Variants of an antibody Fv modelled against ThiS

The starting design is a 232-residue antibody Fv that cannot be placed reliably on its target, the thiamine biosynthesis protein ThiS from Actinomycetes. All structures and effects described here come from computation, not experiment.

Target sequence: MQIVVNGETAQVKDNLTIAQLVAQLYGSDSGFGIAVAIGDDVLKRAQWESTIICDGDKIEILSAVQGG

Starting design: VH: QLQLQESGPGLVKPSETLTLTCTVSGGSVDSAFVHWVWIRQPPGKGLEWIGHIIYYDITFYNPSLKSRVTVSVDTSKNQFSLKLNSVAATDTALYYCARFEAEGFGTSIEIWGQGTLVTVSS VL: QSALTQPASVSGSPGQSITISCTGTSSEMGDNNFVSWYQQHPGKAPELMIYKDSERPSGVSDRFSGSKSGNTASLTISGLQAEDEADYYCSSNIIAFRYVFGGGTKLTVL

In silico complex, binder last:
């Protein structure tokens, strides 16, 4: 399926969770200091494992650690 | 010891499709937390990222090439591949495959192939 | 797609220090982007010299150092040696979804 991550188009497999996407992009230890939103909705860290990505989703991934 | 080897045609005609394959030895192409990358370098010019695949199904492409490029993984052959459609003379370059280990917003360990020259000529 | 901006060439004498700059936009070179530096000798694949702005891979001489401030990264080579004569490229990893290289810098050791 096709999604948008930080304004860039990506092809991903079906049934991919936000937790899996983050781990695949940044490695297994990289969830610290990252914030994720789908559309306008910022996801809590606890929601990442249960949030399944849908076709056409617009995902924003940001550093949550500002200033340093 | 992990090694990467590019293979494919050295000469391709304009408007045809370029297909390159990178064979992974001493490790698995089905590895988490790595980016399988294609990079090219026109003769006498700089490096250009083409695209990459993460794991076997998450792909990102250079916006200037996105309409023509596909990167894929074949786990049964321990390979990943580049397909570039509708080639022109400006696609003449040395093509590298590479393995970049992800570490947060960066990469830490990089293994590059030796590169394979592709010439686009009539 | 624009490359990161590097000087086309730099030169130095053996034993001197030189610095190569790499500049991009805030989206390319901001706080969420790690810079790498590569050395490329003629006929060879690029070799990683610096990653994560300032880290050296195992086996890379401590004569090579990297830094980043604002939208500009710098590679400094101290104690220049003839073997340092090569092309040098910076790159930025933009939140894992794209890589951007600099245009390259030819270092000549006189």
């Amino acid at each position: 399926m096709q999604i948008v991550v930080n304004g860039e188009t990506a092809q991903v497999k079906d049934n991919l969770t936000i937790a899996q996407l983050v781990a695949q992009l940044y490695g297994s230890d990289s969830g610290f200091g990252i914030a994720v939103a789908i559309g306008d909705d910022v996801l809590k860290r606890a929601q990442w494992e249960s949030t399944i990505i849908c076709d056409g989703d617009k995902i924003e991934i940001l550093s949550a650690v500002q200033g340093g | 010891q992990l090694q990467l080897q590019e293979s494919g045609p050295g000469l391709v005609k304009p408007s045809e499709t370029l297909t390159l394959t990178c064979t992974v030895s001493g490790g698995s192409v089905d590895s988490a937390f790595v980016h399988w990358v294609w990079i090219r370098q026109p003769p006498g010019k700089g490096l250009e990222w083409i695209g990459h695949i993460i794991y076997y199904d998450i792909t990102f492409y250079n916006p200037s090439l996105k309409s023509r490029v596909t990167v894929s993984v074949d786990t049964s052959k321990n390979q990943f591949s580049l397909k570039l459609n509708s080639v022109a003379a400006t696609d003449t370059a040395l093509y590298y495959c590479a393995r970049f280990e992800a570490e947060g917003f960066g990469t830490s360990i990089e293994i590059w192939g030796q590169g394979t020259l592709v010439t686009v000529s009539s | 797609q624009s490359a990161l901006t590097q000087p086309a060439s730099v030169s130095g004498s053996p034993g001197q220090s030189i610095t190569i700059s790499c500049t991009g936009t805030s989206s390319e070179m901001g706080d969420n982007n790690f810079v790498s530096w590569y050395q490329q000798h003629p006929g060879k694949a690029p070799e990683l010299m610096i990653y994560k702005d300032s880290e050296r891979p195992s086996g890379v001489s401590d004569r090579f150092s990297g830094s980043k401030s604002g939208n500009t990264a710098s590679l400094t080579i101290s104690g220049l040696q003839a073997e340092d004569e090569a092309d040098y490229y910076c790159s930025s990893n933009i939140i894992a979804f794209r890589y951007v290289f600099g245009g390259g810098t030819k270092l000549t050791v006189l």

Binder residues carry H: (heavy chain) or L: (light chain), target residues have no prefix, and numbering is sequential along each chain. Each trial modifies the template, the best design so far, which is replaced only where stated.

1. L:Ile95→Tyr/L:Phe97→Val alters two CDR-L3 residues whose initial contacts are uncertain. The binder bearing these changes is predicted to stick far better than the template, and replaces it. L:Tyr95 hydrogen-bonds through its backbone to Tyr26, while L:Val97 rests against Val5, Glu8 and Leu25. The smaller valine may fit more easily between strand and helix, although this trial does not separate the two changes.

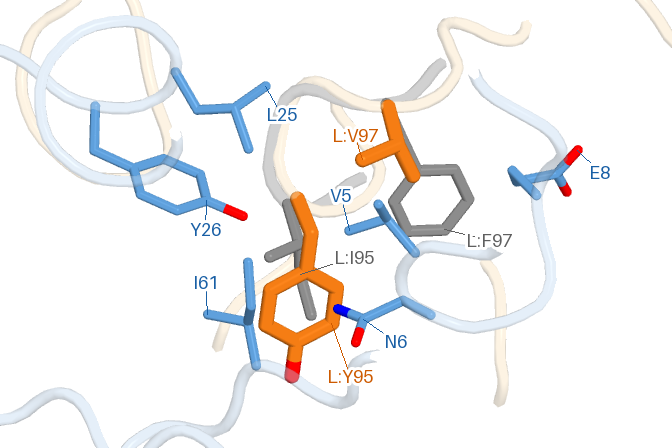
L:Ile95→Tyr/L:Phe97→Val near Val5, Glu8, Leu25 and Tyr26, with old side chains gray, new ones orange and target residues blue. Only one of the repeated predictions is pictured each time, with dashes for its possible hydrogen bonds; only those that persist from model to model count as bonds in the text.

2. H:Tyr55→Phe/H:Gly104→Pro/L:Ala96→His alters residues that respectively contact Gln24, share a backbone hydrogen bond with Tyr26, and lean on Tyr26. Predicted affinity decreases relative to the template. L:His96 bonds to the Leu25 backbone, but H:Pro104 only grazes the target, and H:His35 loses its bonds to the Gln24 and Leu25 backbone. Proline, being rigid and lacking an amide hydrogen, may prevent the pairing with Tyr26.

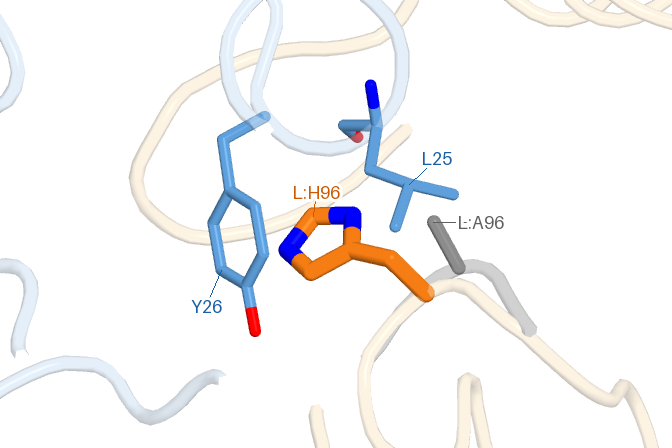
L:Ala96→His beside Leu25 and Tyr26.

3. H:Asp57→Glu/L:Asn32→Asp alters the salt-bridge partner of Lys13 and a residue that brushes Ser63. The pair is best regarded as neutral for predicted binding. H:Glu57 keeps the salt bridge, suggesting that either acid serves. L:Asp32 adds hydrogen bonds to Ser63 without evident benefit.

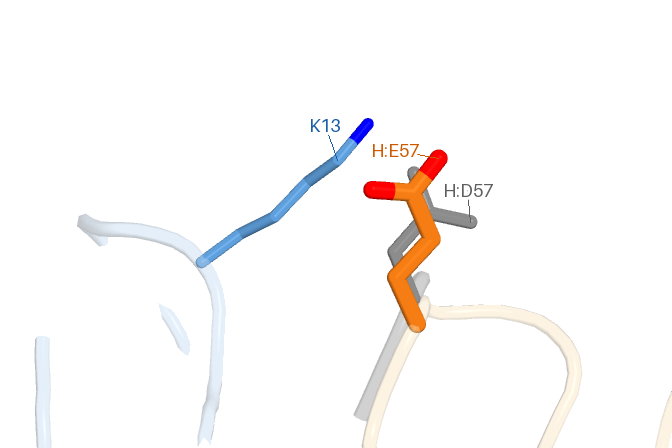
H:Asp57→Glu beside Lys13.

4. H:Tyr56→Val replaces a CDR-H2 ring lying against Leu16, Gln20 and Gln24. The variant's affinity is estimated to be far lower than the template's. Valine makes no lasting contact, and H:Phe33 and H:His35 lose their hydrogen bonds to Gln24. It is probably too short to reach the target helix.

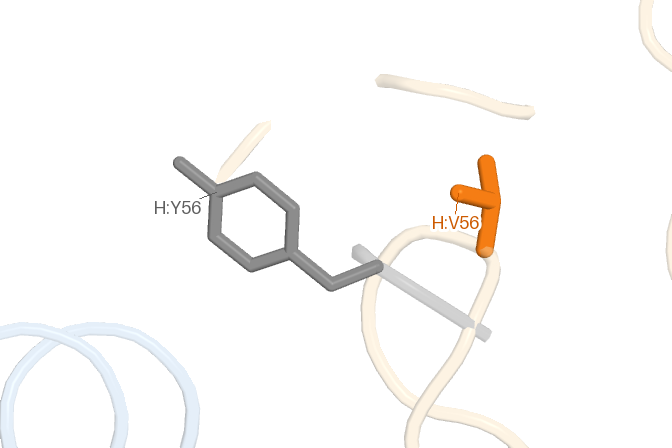
H:Tyr56→Val, with the old binder superimposed on the new pose and no target residue near enough to draw.

5. L:Tyr95→Ile restores the starting residue where the binder's backbone bonds to Tyr26. The binder bearing it is predicted to stick far less well than the template. Isoleucine keeps that bond and touches Asn6 and Tyr26. The tyrosine therefore matters, although the contacts do not show why.

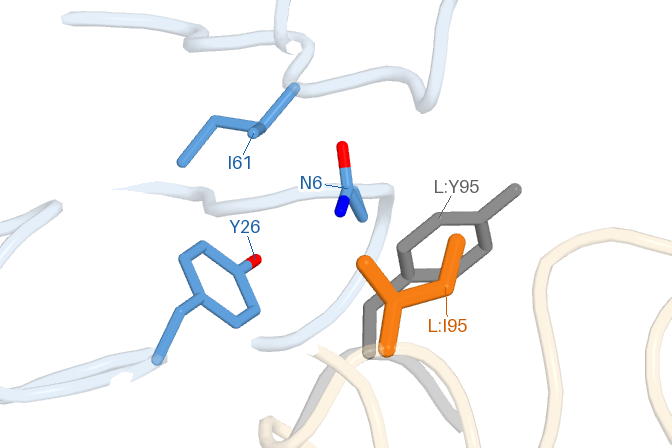
L:Tyr95→Ile near Asn6, Tyr26 and Ile61.

6. H:Phe33→Ser/H:Phe105→Glu replaces one ring spanning Ala23, Gln24, Gly27 and Ser28 and another contacting Tyr26 and Ile34. Computed affinity falls sharply from that of the template. H:Ser33 hydrogen-bonds to Ala23 and Gln24 but lacks the ring's packing, and H:Glu105 merely skims Gly68. Polar groups seem to be poor substitutes for nonpolar surface at one or both sites.

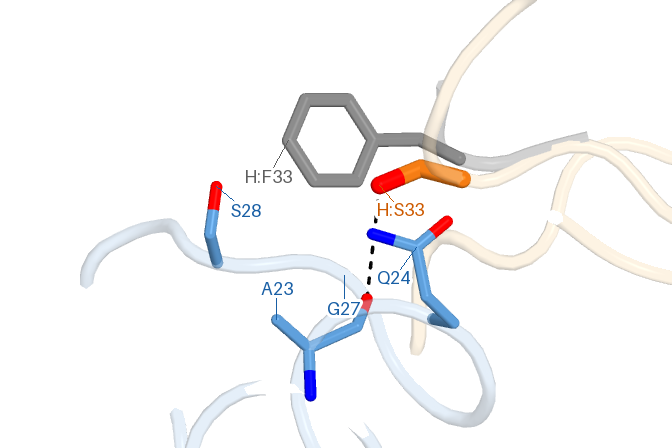
H:Phe33→Ser near Ala23, Gln24, Gly27 and Ser28.

7. H:Phe33→Leu/H:Ile54→Val/H:Ala102→Tyr alters the ring at the helix end, a contact with Gln24 and Leu25, and a contact with Tyr26. The set amounts to a major downgrade in predicted binding. The binder no longer has a dependable placement. Tyrosine may be too bulky for the alanine's space, but no contacts are available to confirm this.

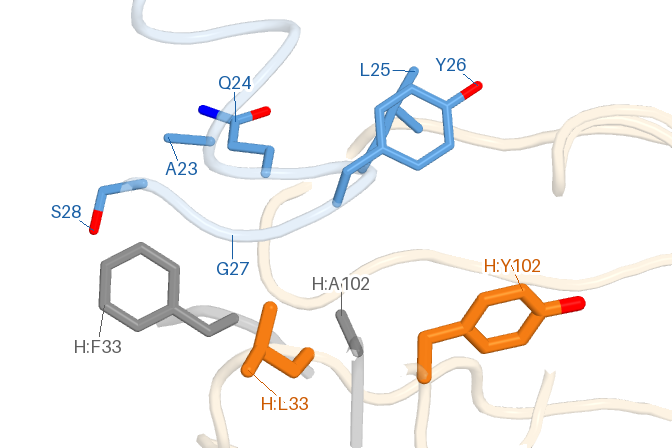
H:Phe33→Leu/H:Ala102→Tyr near the stretch from Ala23 to Ser28.

8. H:Gly104→Leu/L:Tyr95→Asn alters two residues whose backbones bond to Tyr26. Estimated affinity is far below the template's. H:Leu104 keeps its bond and contacts Tyr26 and Ile34, apparently displacing H:Phe105 from both, while L:Asn95 bonds to Asn6 instead of Tyr26. Either rearrangement could be responsible.

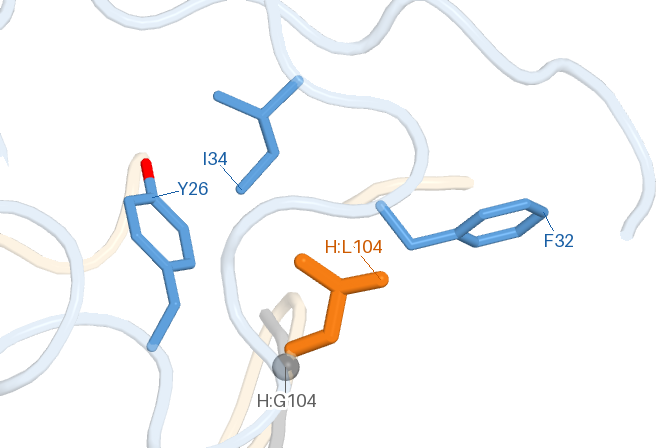
H:Gly104→Leu near the target's Tyr26, Phe32 and Ile34.

9. H:Phe33→Leu/H:Ile54→Val/H:Tyr56→Arg alters residues clustered around Gln24. The resulting binder is expected to hold the target far more weakly than the template does. It shifts position, leaving H:Leu33 on Tyr26 and Gly27, H:Val54 on Leu25, and H:Arg56 without a stable partner. The lost enclosure of Gln24 is a plausible cause, along with the loss of the H:His35 hydrogen bonds.

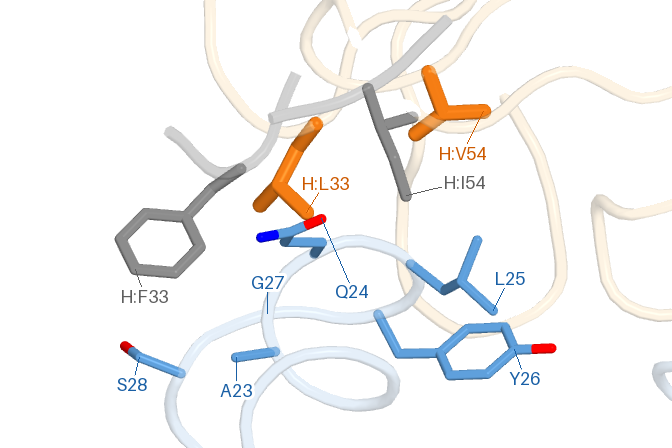
H:Phe33→Leu/H:Ile54→Val near Gln24, Leu25, Tyr26 and Gly27.

10. H:Tyr56→His/H:Ile58→Leu/H:Tyr61→Phe alters the ring beside Gln20, a contact with Val12, Leu16 and Leu21, and a residue grazing Thr9 and Gln11. Modelled affinity decreases greatly relative to the template. H:Leu58 retains hydrophobic partners and H:Phe61 stays peripheral, but H:His56 disengages. H:Phe33 and H:His35 release Gln24 as in trial 4, which suggests, without proving, a shared cause.

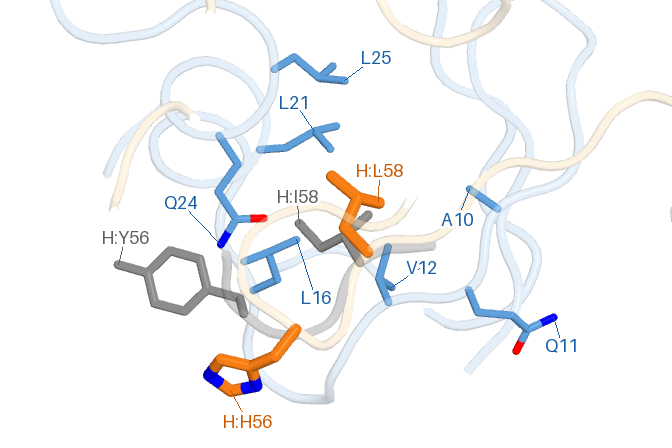
H:Tyr56→His/H:Ile58→Leu near Val12, Leu16, Leu21, Gln24 and Leu25.

11. H:Ala32→Glu lengthens a CDR-H1 residue that scarcely reaches Gln24. The change counts as an upgrade to predicted binding and enters the template. Glutamate lies against Gln24 and hydrogen-bonds to it, while H:Tyr56 gains a bond to Gln20. The longer side chain probably brings its carboxylate within reach of the glutamine amide.

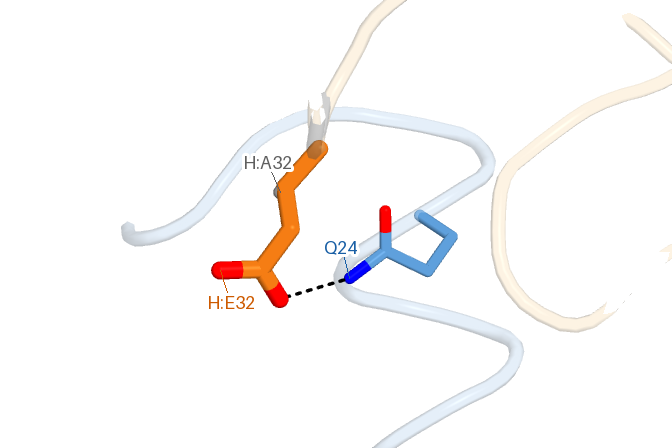
H:Ala32→Glu beside Gln24.

12. H:Glu32→Asp/H:Ala102→Ile alters that Gln24 partner and the small residue against Tyr26. The variant's affinity is estimated to be much lower than the template's. H:Asp32 loses the hydrogen bond, H:Ile102 still meets Tyr26, and H:His35 lets go of Gln24 and Leu25. The shorter acid, crowding by isoleucine, or both may be responsible.

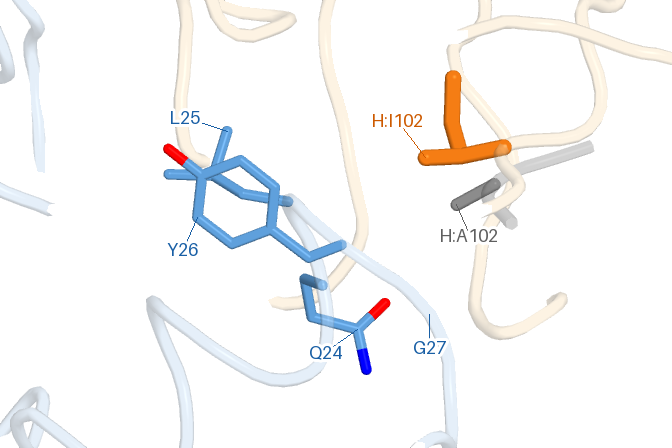
H:Ala102→Ile near Gln24, Leu25, Tyr26 and Gly27.

13. H:Tyr56→Asn/H:Ala102→Tyr/L:Arg98→Tyr replaces a hydrogen-bond partner of Gln20, a contact with Tyr26 and the salt-bridge partner of Glu8. This binder is predicted to stick far less well than the template. Its position becomes uncertain, so contacts cannot explain the result, although trial 7 also combines H:Tyr102 with an unreliable placement.

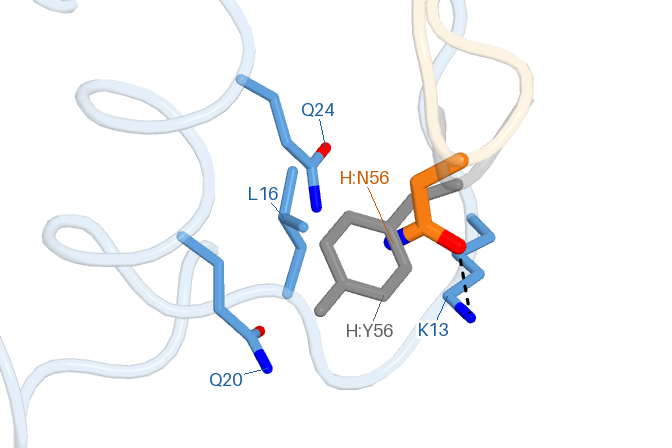
H:Tyr56→Asn near Lys13, Leu16, Gln20 and Gln24.

14. H:Ile54→Leu/H:Ile109→Thr/L:Ala96→Gly alters a contact with Gln24 and Leu25, a residue with no regular target partner, and a contact with Tyr26. Predicted affinity increases, and all three changes enter the template. H:Leu54 keeps the same partners, H:Thr109 remains unengaged, and L:Gly96 only brushes Leu25 and Tyr26. H:Ile58 gains contact with Gln24 as H:His35 loses its bond there. These small shifts do not clearly explain the gain.

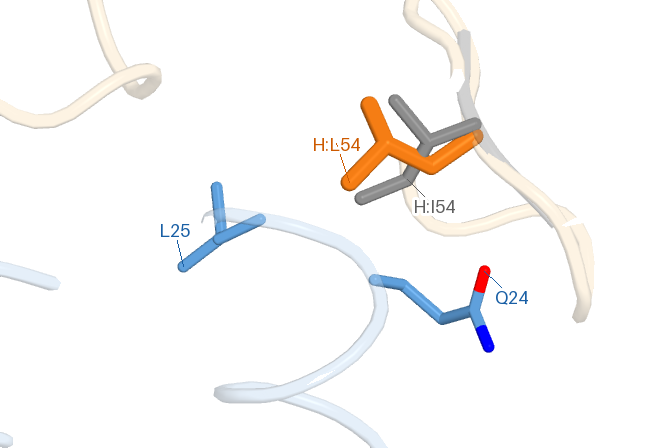
H:Ile54→Leu beside Gln24 and Leu25.

15. H:Asp30→Ser/H:Tyr56→Leu/H:Glu103→Asp alters an unengaged residue, the ring on Leu16, Gln20 and Gln24, and a residue grazing Tyr26. The set can be considered neutral for computed binding. H:Ser30 and H:Asp103 remain peripheral, and H:Leu56 still contacts Gln20. Leucine may suffice because, unlike valine, it reaches the helix, although the surrounding sequence also differs from trial 4.

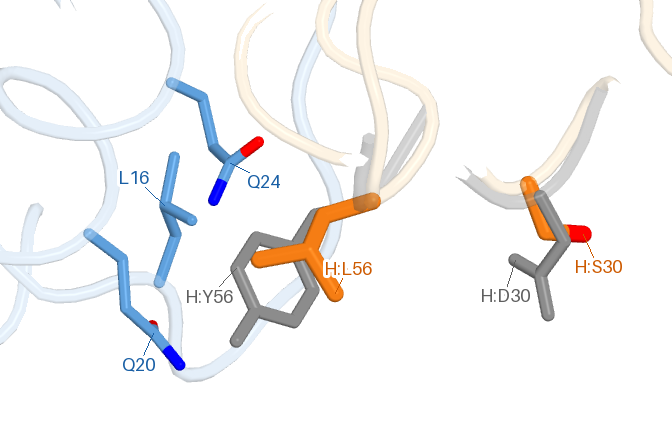
H:Asp30→Ser/H:Tyr56→Leu shown with Leu16, Gln20 and Gln24.

16. H:Leu54→Lys/L:Arg98→Gln alters the side chain against Gln24 and Leu25 and the one paired with Glu8. Estimated affinity is far lower than the template's. H:Lys54 bonds to the Gln24 backbone, but H:His35 loses Leu25, and L:Gln98 touches Glu8 without a salt bridge. Placing a charge beside Leu25 and removing an ion pair could each be costly.

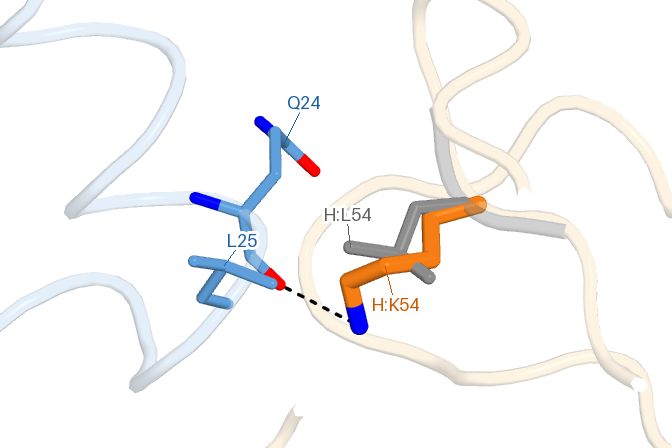
H:Leu54→Lys beside Gln24 and Leu25.

The best design overall comes from trial 14 and carries H:Ala32→Glu/H:Ile54→Leu/H:Ile109→Thr/L:Ile95→Tyr/L:Ala96→Gly/L:Phe97→Val. It has a confidently modelled interface and is predicted to bind far better than the starting design.

Final design: VH: QLQLQESGPGLVKPSETLTLTCTVSGGSVDSEFVHWVWIRQPPGKGLEWIGHILYYDITFYNPSLKSRVTVSVDTSKNQFSLKLNSVAATDTALYYCARFEAEGFGTSTEIWGQGTLVTVSS VL: QSALTQPASVSGSPGQSITISCTGTSSEMGDNNFVSWYQQHPGKAPELMIYKDSERPSGVSDRFSGSKSGNTASLTISGLQAEDEADYYCSSNIYGVRYVFGGGTKLTVL

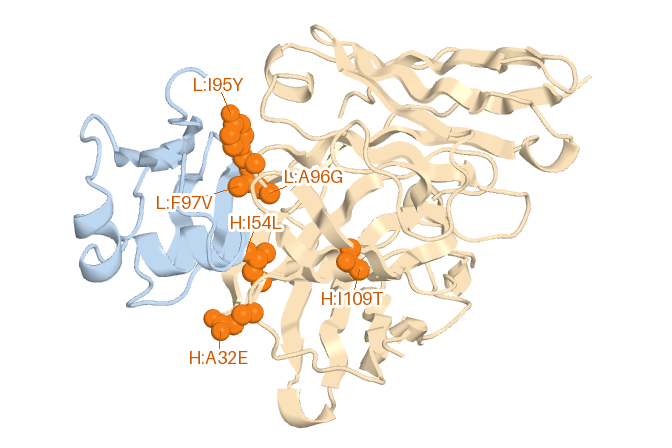
The final complex, with the target pale blue, the binder pale orange and side chains that differ from the start as orange spheres.

The predictions favor a binder that surrounds the helix from Gln20 to Tyr26. Single changes support glutamate at H:32 for bonding to Gln24, tyrosine at L:95, and tyrosine at H:56, where leucine also appears tolerable. Combined changes and contacts suggest aromatic rings at H:33 and H:105, aliphatic residues at H:54, H:58 and L:97, and small residues at H:102 and H:104 beside Tyr26, with H:His35 holding the Leu25 backbone. Toward the strands, H:Thr59 pairs with the Gln11 backbone, H:Phe60 covers Val5 and Ala10, an acid at H:57 meets Lys13, and L:Arg98 meets Glu8.

The predictions disfavor side chains at H:56 that lose contact with the helix. Less certainly, because these changes occur only in combination, they also disfavor polar replacements for H:Phe33 and H:Phe105, bulk at H:102 or H:104, charge at H:54 and loss of the Glu8 salt bridge.